# Substitutions in a minibinder against a DinB family protein

The target is a DinB family protein from an Anaerolineae bacterium.

Target sequence: MTQRKETLVAELSSSRDYLVSVATQVGADQVLNSTENPLWNVHDVLAHVAIAERGLQATVNRFLAGEDLPEGFSLDYWNERQVAKLSERSVDELLAGLGASRQVTLSLLAGLTDDQLAVAGIHPAGFETDVAGVFRILAWHETAHGQEIAAAIGLETGEPVDWAGFYAKARERS

Starting binder sequence: SEEVKELAEYARKKAKKLYKNGKISKEVYEALKEMIDDFEDDDDDEEEVLFFLSFFVFFIKLYQ

In silico complex, binder last:
């Protein structure tokens, strides 16, 4: 395993551990707490994190195939639609799905060559990056949403997320 | 739709072969099956569903 892949695995693992530690502290009376995101409660944010990992898997495939996003693609609309499909899942069911999906993500990463990691494309959020960047941005995204949930349930690690800064960082590092 | 069902069946068959040949773990195989089922049930955006199901075809090729 290359040093580059080891670093990505470590980042993905660290972010997932944080997210899971926060999600397991969500009480039954807190699942519908509002977050700083006006569209989403705690449950919605957790569902969105699960959807984003599926989005990573599709995005890696799209980059490697040399394909563009579908014409008229809207990340916000896609997220809203996909989150709604998970509205009946419990937090425990969402966490189990995240665990299973992570195994697919790690298997995907393990099967990629260094040349494949360097393939460039347009991230669904509208900026250029490479396959390695798609994995790294997922890790950052999971930590950021974990902080958002933590804030919504009153944990010390909770803080407002500077999404403008997040995407500025994502553009620079790609 | 018939195209979605055919692609989903193809993806399931190939994932099962990878599992039986020891190329992927039971956990990865079960996760792929669940994800394929979730995408097959999405009737409203067939083009996006077909796009996501093509990920599973690519994933399978990666391990062959």
């Amino acid at each position: 395993m290359t040093q580059r892949k080891e670093t990505l695995v470590a980042e993905l693992s660290s972010s997932r551990d944080y997210l899971v530690s926060v999600a397991t502290q969500v009480g039954a009376d807190q699942v519908l707490n509002s977050t700083e995101n006006p569209l989403w409660n705690v449950h919605d944010v957790l569902a969105h994190v699960a959807i984003a990992e599926r989005g990573l898997q599709a995005t890696v495939n799209r980059f490697l195939a040399g394909e563009d996003l579908p014409e008229g693609f809207s990340l916000d609309y896609w997220n809203e639609r996909q989150v709604a499909k998970l509205s009946e899942r419990s937090v425990d069911e969402l966490l189990a799905g995240l665990g299973a999906s992570r195994q697919v993500t790690l298997s995907l990463l393990a099967g990629l060559t260094d040349d494949q990691l360097a393939v460039a494309g347009i991230h669904p959020a509208g900026f250029e990056t490479d396959v390695a960047g798609v994995f790294r941005i997922l890790a950052w995204h999971e930590t950021a949403h974990g902080q958002e949930i933590a804030a919504a349930i009153g944990l010390e690690t909770g803080e407002p997320v500077d999404w403008a800064g997040f995407y500025a960082k994502a553009r620079e590092r790609s | 739709s018939e195209e979605v069902k055919e692609l989903a069946e193809y993806a399931r068959k190939k994932a099962k072969k990878l599992y039986k040949n020891g190329k992927i773990s039971k956990e990865v195989y079960e996760a792929l099956k669940e994800m394929i089922d979730d995408f097959e049930d999405d009737d409203d955006d067939e083009e996006e569903v077909l796009f996501f199901l093509s990920f599973f075809v690519f994933f399978i090729k990666l391990y062959q």

All structures and outcomes here come from computational prediction, and none has been confirmed by experiment.

## Step 1: L32R and F55Q

Leu32, in the binder's second helix, rests against the target's Val104. Phe55, in its third helix, lies against target residues Gln57, Asn61, Val104 and Leu108. With both substituted, computed binding goes down, and the starting design remains the current lead.

The model cannot place the variant reliably. Polar side chains probably suit the hydrophobic surface around Val104 poorly, although either substitution could be responsible.

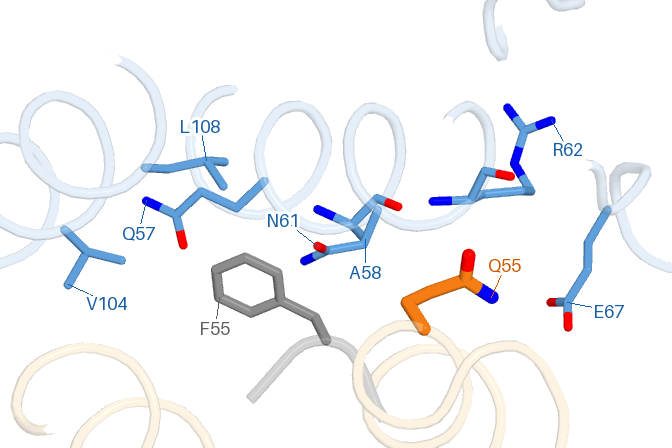
The binder's F55Q near target Gln57, Asn61, Val104 and Leu108, with the old side chain in gray, the new one in orange and target residues in blue. Each close-up shows one of several predicted models, with close polar atoms joined by dashes; the discussion ignores those that don't recur across predictions.

## Step 2: E34N

Glu34, in the binder's second helix, only grazes the target's Arg89. Replacing it with asparagine is predicted to be neutral, and the substitution is not kept.

Asn34 makes no lasting contact with the target. The original charge pairing seems too marginal to matter.

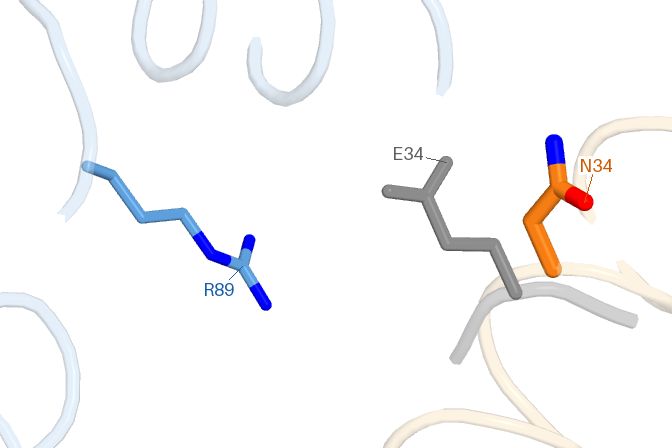
E34N beside the target's Arg89.

## Step 3: D42S and Y63H

Asp42, in the loop between the binder's second and third helices, forms a salt bridge with the target's Lys85. Tyr63, at the end of the third helix, leans on the target's Ser107 and hydrogen-bonds to its backbone. The double substitution comes out far ahead in the prediction and becomes the current lead.

Ser42 has only slight contact with Lys85, while His63 keeps the backbone bond and adds one to the Ser107 side chain. The binder's Phe58 and Leu62 both gain contact with target Leu108. Binder Asp38 stops nestling against target Arg54, and Phe55 leaves target Asn61. A better seating of the third helix may explain the gain, but neither substitution can be credited alone.

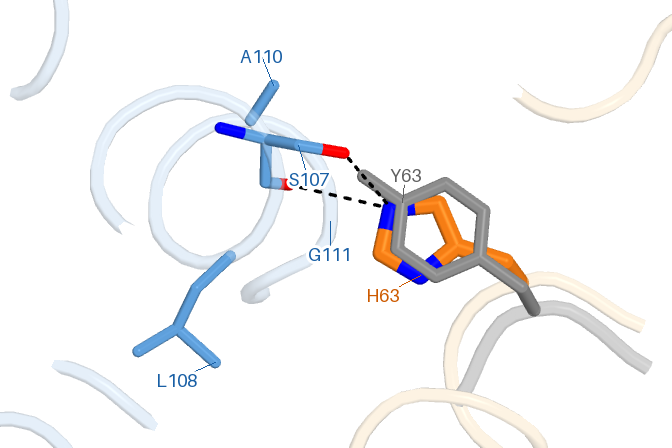
Y63H with the target's Ser107, Leu108, Ala110 and Gly111.

## Step 4: F55H

The binder's Phe55 now touches the target's Gln57, Val104 and Leu108. With histidine in its place, computed binding goes down sharply, so the current lead stands.

No dependable arrangement of the complex emerges. Histidine is aromatic but smaller and more polar than phenylalanine, which suggests that this site needs a large nonpolar face and that a ring alone is insufficient.

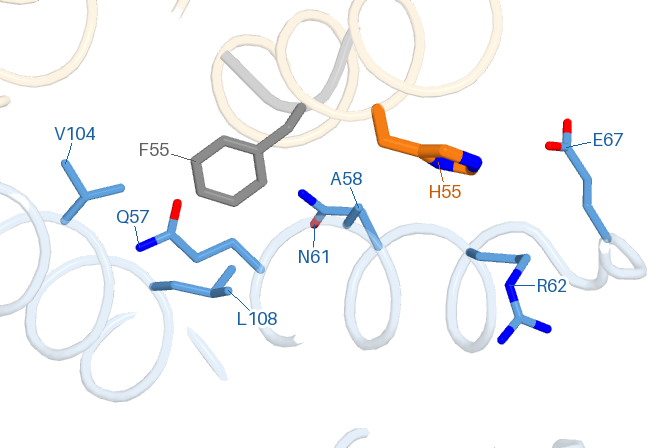
F55H among the target's Gln57, Asn61, Val104 and Leu108.

## Step 5: F51E

Phe51, in the binder's third helix, sits against the target's Ala58. The glutamate substitution is predicted to be deleterious and is dropped.

Glu51 finds no steady partner, even with the target's Arg62 nearby. Covering Ala58 with a ring is apparently worth more than bringing an opposite charge close to that arginine.

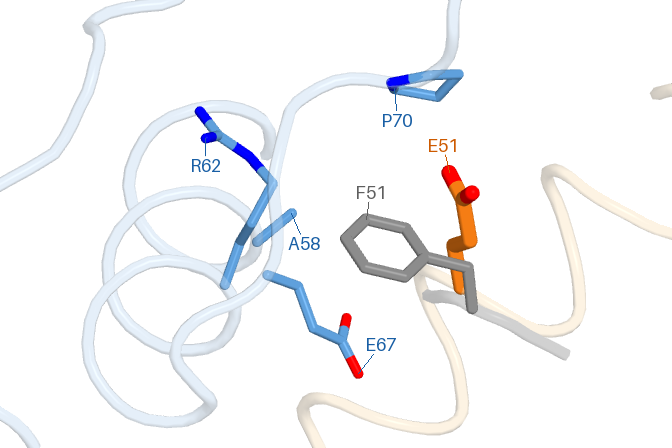
F51E near the target's Ala58, Arg62, Glu67 and Pro70.

## Step 6: V28Y and F58K

Val28, in the binder's second helix, meets the target's Gln103 and Ser107. Phe58, in the third, covers the target's Asn61, Leu64 and Leu108. The variant scores far below the current lead and is set aside.

Its position on the target is uncertain. Tyrosine may be too bulky at 28, or lysine may bring an unwelcome charge to the leucines, and this step cannot separate the two.

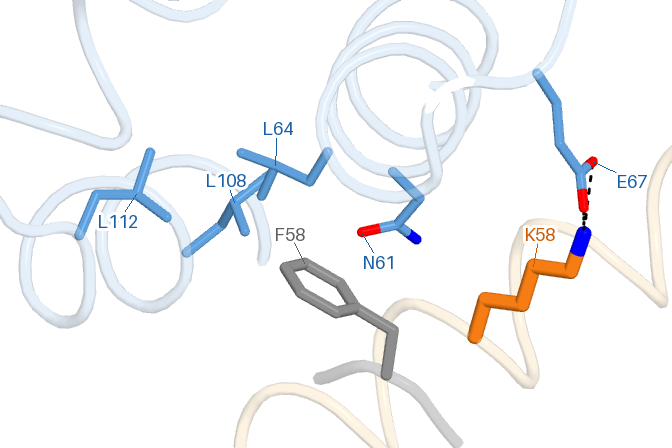
F58K with the target's Asn61, Leu64, Leu108 and Leu112.

## Step 7: D44I and F59I

The binder's loop residue Asp44 forms salt bridges with the target's Arg81 and Lys85, while Phe59, in the third helix, lies over the target's Val104, Ser107 and Leu108. Together the isoleucines are predicted to be strongly deleterious, and neither is kept.

The model settles on no reliable complex. One substitution removes a paired charge and the other trades a broad ring for a shorter, branched side chain, so either could contribute.

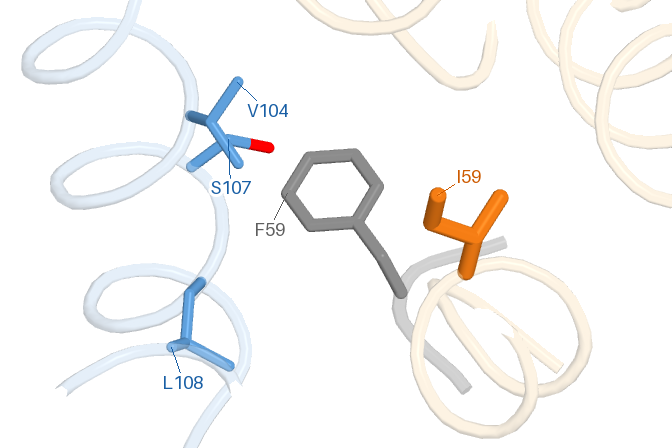
F59I facing the target's Val104, Ser107 and Leu108.

## Step 8: F39Y

Phe39, in the binder's second helix, lies against the target's Arg54. With tyrosine there, computed binding goes up, and this variant becomes the current lead.

Tyr39 only brushes Arg54, which the binder's Met35 now contacts. A hydroxyl may suit these polar surroundings, but the contacts offer no clear explanation for the gain.

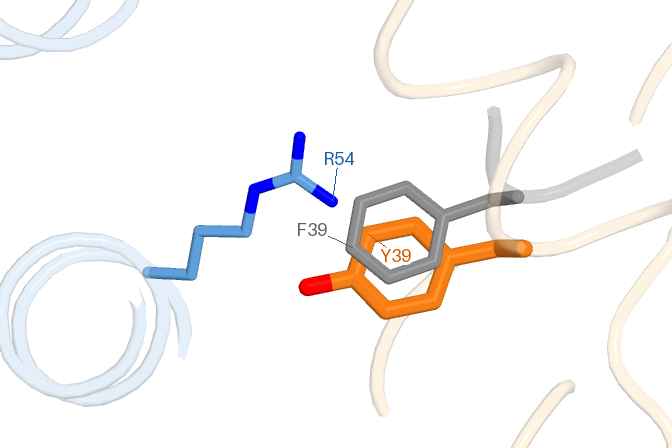
F39Y next to the target's Arg54.

## Step 9: S54T and L62Q

Both positions are in the binder's third helix. Ser54 hydrogen-bonds to the target's Asn61, and Leu62 fits against the target's Leu108, Gly111 and Leu112. The pair comes out far behind in the prediction, leaving the current lead in place.

Thr54 hardly reaches Asn61. Gln62 still touches Leu108 and Gly111 and hydrogen-bonds to their backbone, but loses Leu112. Elsewhere, binder Glu48 gains a hydrogen bond to target Gln82, and Met35 leaves target Arg54. The new polar bonds may be poor compensation for lost hydrophobic contact, though the threonine could also play a part.

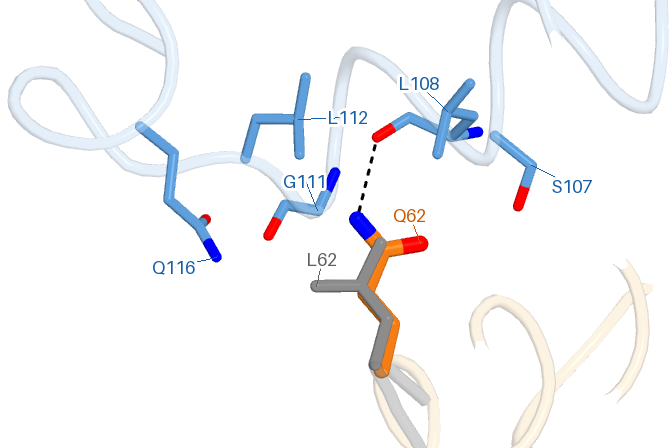
L62Q with the target's Leu108, Gly111, Leu112 and Gln116.

## Step 10: L62S

Here the binder's Leu62, which touches target Leu108, Gly111 and Leu112, is changed alone. The serine variant scores far below the current lead and is discarded.

Ser62 holds no stable contact with the target. The binder's Met35 also loses target Arg54, and Glu48 loses a hydrogen bond to target Trp78. Serine is probably too short and too polar to cover the patch that leucine fills.

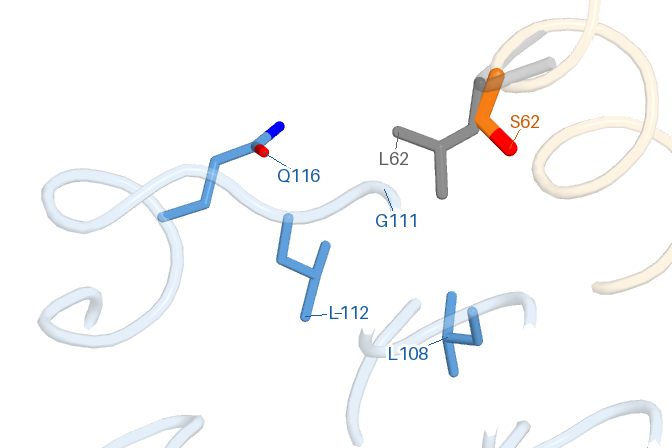
L62S opposite the target's Leu108, Gly111 and Leu112.

## Step 11: D44E and F58Y

The binder's Asp44 pairs with the target's Arg81 and Lys85 and now also hydrogen-bonds to Gln82. The binder's Phe58 contacts target Asn61, Leu64 and Leu108. Computed binding goes down steeply with these two substitutions, and the current lead is unchanged.

The complex can no longer be modelled with confidence. Both changes are chemically conservative, so at least one site seems to demand a precise fit: glutamate may overreach its partners, or the tyrosine hydroxyl may sit badly among leucines.

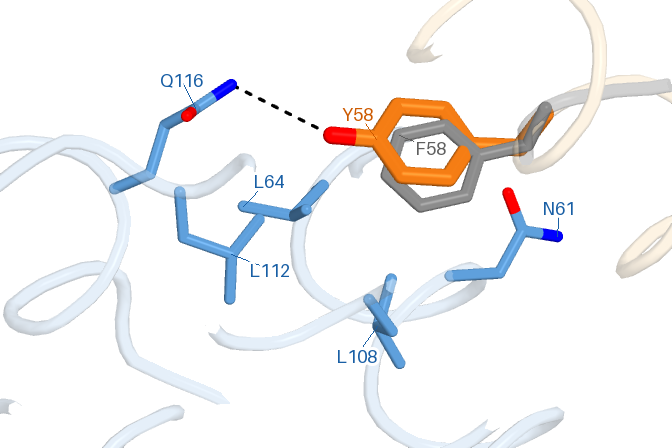
F58Y near the target's Asn61, Leu64, Leu108 and Leu112.

## Step 12: E27R and S54D

Glu27, in the binder's second helix, makes glancing contact with the target's Gln103, and the binder's Ser54 hydrogen-bonds to target Asn61. This combination is predicted to be deleterious and is not carried forward.

Arg27 lies more fully against Gln103, while Asp54 only skims Asn61. One of the new charges may be poorly placed, but the contacts do not show which.

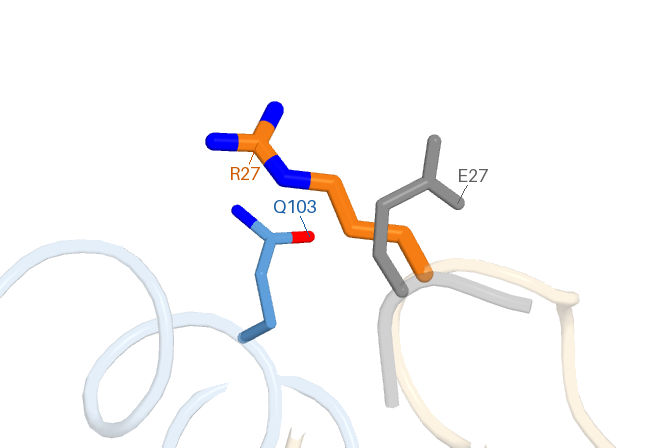
E27R beside the target's Gln103.

## Step 13: D44I

The binder's Asp44, partner to the target's Arg81, Gln82 and Lys85, is now substituted on its own. Isoleucine comes out far behind in the prediction, and the aspartate stays.

Ile44 retains only faint contact with Arg81. Binder Ser42 and Glu48 lose hydrogen bonds to target Lys85 and Trp78, respectively, and Met35 loses target Arg54. The aspartate probably anchors the loop on this positively charged patch. Since D44I alone causes a large drop, step 7 says little about F59I.

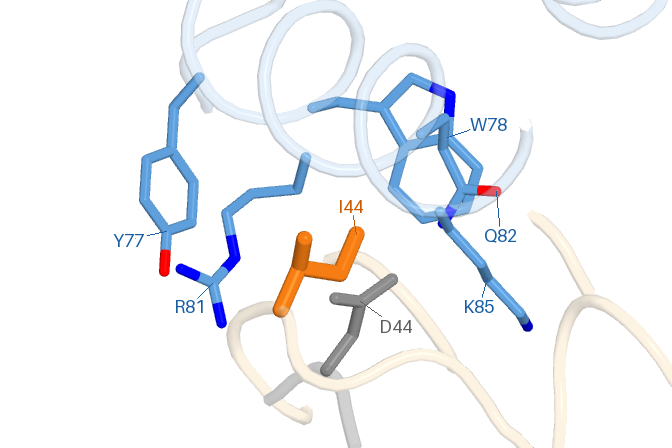
D44I with the target's Trp78, Arg81, Gln82 and Lys85.

## Step 14: S54K

The binder's Ser54, hydrogen-bonded to the target's Asn61, becomes lysine. Computed binding stays about level, and the current lead keeps its serine.

Lys54 scarcely contacts Asn61, so the hydrogen bond appears dispensable. Its loss is therefore unlikely to explain steps 9 and 12 by itself.

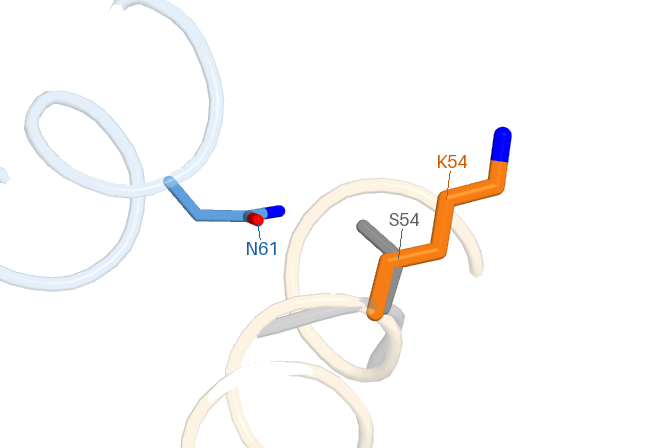
S54K next to the target's Asn61.

## Step 15: F51Y

In the current lead, the binder's Phe51 touches the target's Ala58 and Arg62. Tyrosine is predicted to be beneficial, and the variant takes over as the current lead.

Tyr51 keeps both contacts, hydrogen-bonds to Arg62 and reaches Leu69 and Pro70 in a target loop. Binder Asp43 gains a salt bridge with target Arg81, Glu48 exchanges its bond to target Trp78 for contact with Phe73, and Phe55 regains target Asn61. Met35 leaves target Arg54. Unlike glutamate in step 5, tyrosine adds a polar group while preserving the ring, which likely accounts for the difference.

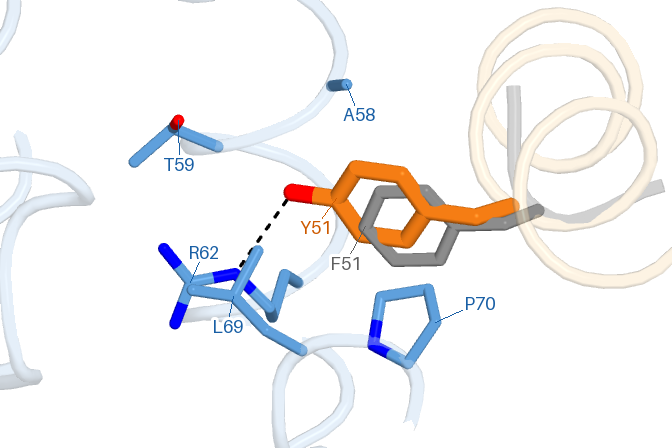
F51Y among the target's Ala58, Arg62, Leu69 and Pro70.

## Step 16: E27M

The binder's Glu27 lightly touches the target's Gln103. The methionine variant scores about the same as the current lead and is not adopted.

Met27 settles against Gln103, as arginine did in step 12. Extra contact at this spot seems to add little.

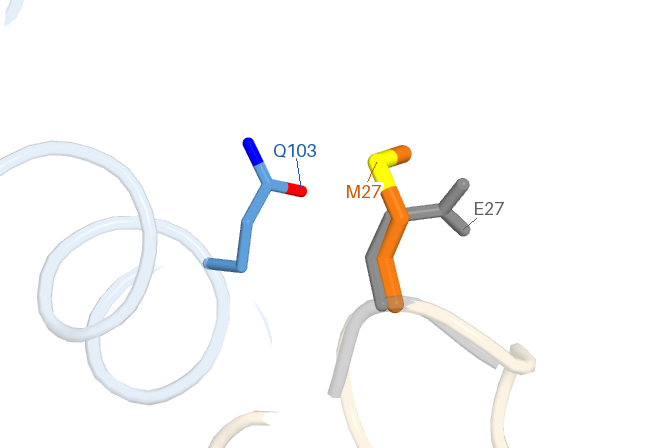
E27M alongside the target's Gln103.

## Step 17: F55L and F59N

These phenylalanines lie one turn apart on the binder's third helix. Both touch the target's Val104 and Leu108, with Phe55 also reaching Gln57 and Asn61, and Phe59 reaching Ser107. The double substitution is predicted to be highly deleterious and is rejected.

The prediction yields no trustworthy placement. Leucine is smaller and asparagine is both smaller and polar, so together they probably leave the hydrophobic patch poorly covered. Their separate effects are unknown.

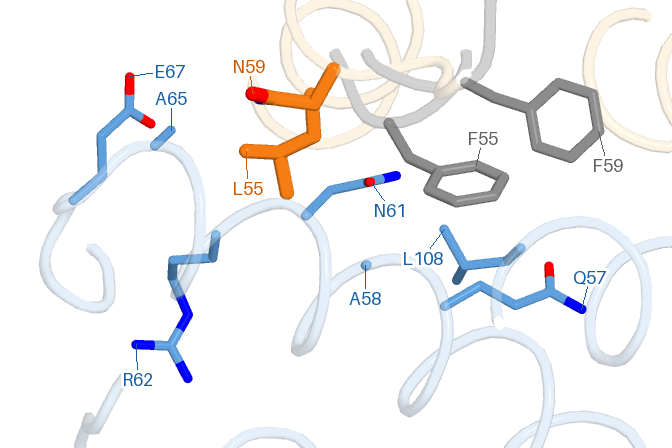
F55L and F59N near the target's Gln57, Ala58, Asn61 and Leu108.

## Step 18: L62R

The binder's Leu62, still against the target's Leu108, Gly111 and Leu112, becomes arginine. Computed binding goes down, and the leucine is retained.

The new arginine hydrogen-bonds to the target's Gln116 and the backbone of Gly111 but gives up the hydrophobic contacts. Binder Met35 loses target Val104, Asp43 loses target Arg81, and Phe55 loses target Asn61. As the glutamine variant also suggests, hydrogen bonds here seem not to replace nonpolar coverage.

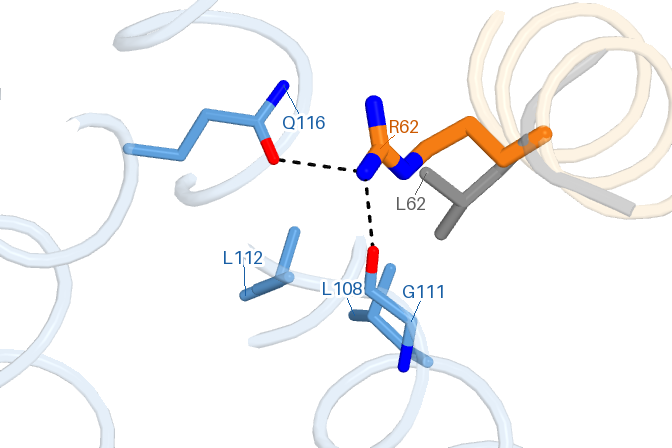
L62R with the target's Leu108, Gly111, Leu112 and Gln116.

## The final design

The best design overall is the lead from step 15, carrying F39Y, D42S, F51Y and Y63H. It scores far above the starting design, and its interface is predicted with confidence.

Final binder sequence: SEEVKELAEYARKKAKKLYKNGKISKEVYEALKEMIDDYEDSDDDEEEVLYFLSFFVFFIKLHQ

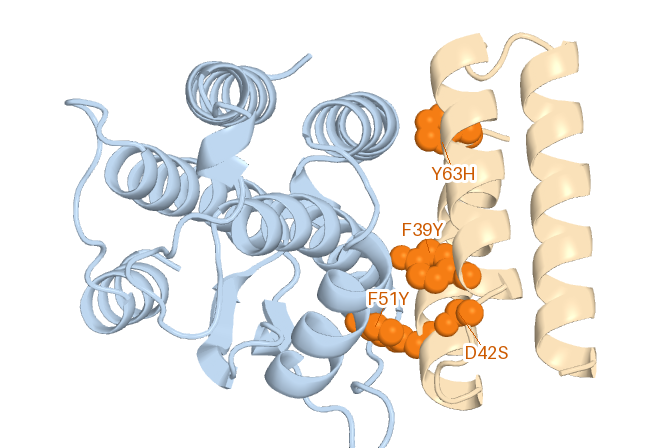
The whole final complex, with the target in pale blue, the binder in pale orange and the side chains that differ from the start as orange spheres.

## What the predictions favor on this target

The predictions favor large nonpolar side chains on the binder's third helix, where Phe55, Phe58, Phe59 and Leu62 cover the target's Leu64, Val104, Leu108 and Leu112. Single substitutions support this at 55 and 62, while the evidence for 58 and 59 comes only from paired changes. The same holds for Val28 and Leu32, which border this patch from the second helix.

Polar groups do well when added around that core. Binder position 51 favors a ring over the target's Ala58, especially tyrosine, whose hydroxyl can reach target Arg62. Tyrosine is also preferred at binder position 39, for less clear reasons. His63, bonded to target Ser107, and Ser42, near target Lys85, are supported as a pair.

In the binder's loop, the predictions favor keeping aspartate at 44, facing the target's Arg81, Gln82 and Lys85. Binder positions 27, 34 and 54 each tolerate a substitution, with no predicted gain.

The changes to avoid are shrinking the core side chains or making them polar, replacing the ring at 51 with an acid, and removing the charge at 44. New hydrogen bonds are not expected to make up for lost hydrophobic contact at binder position 62.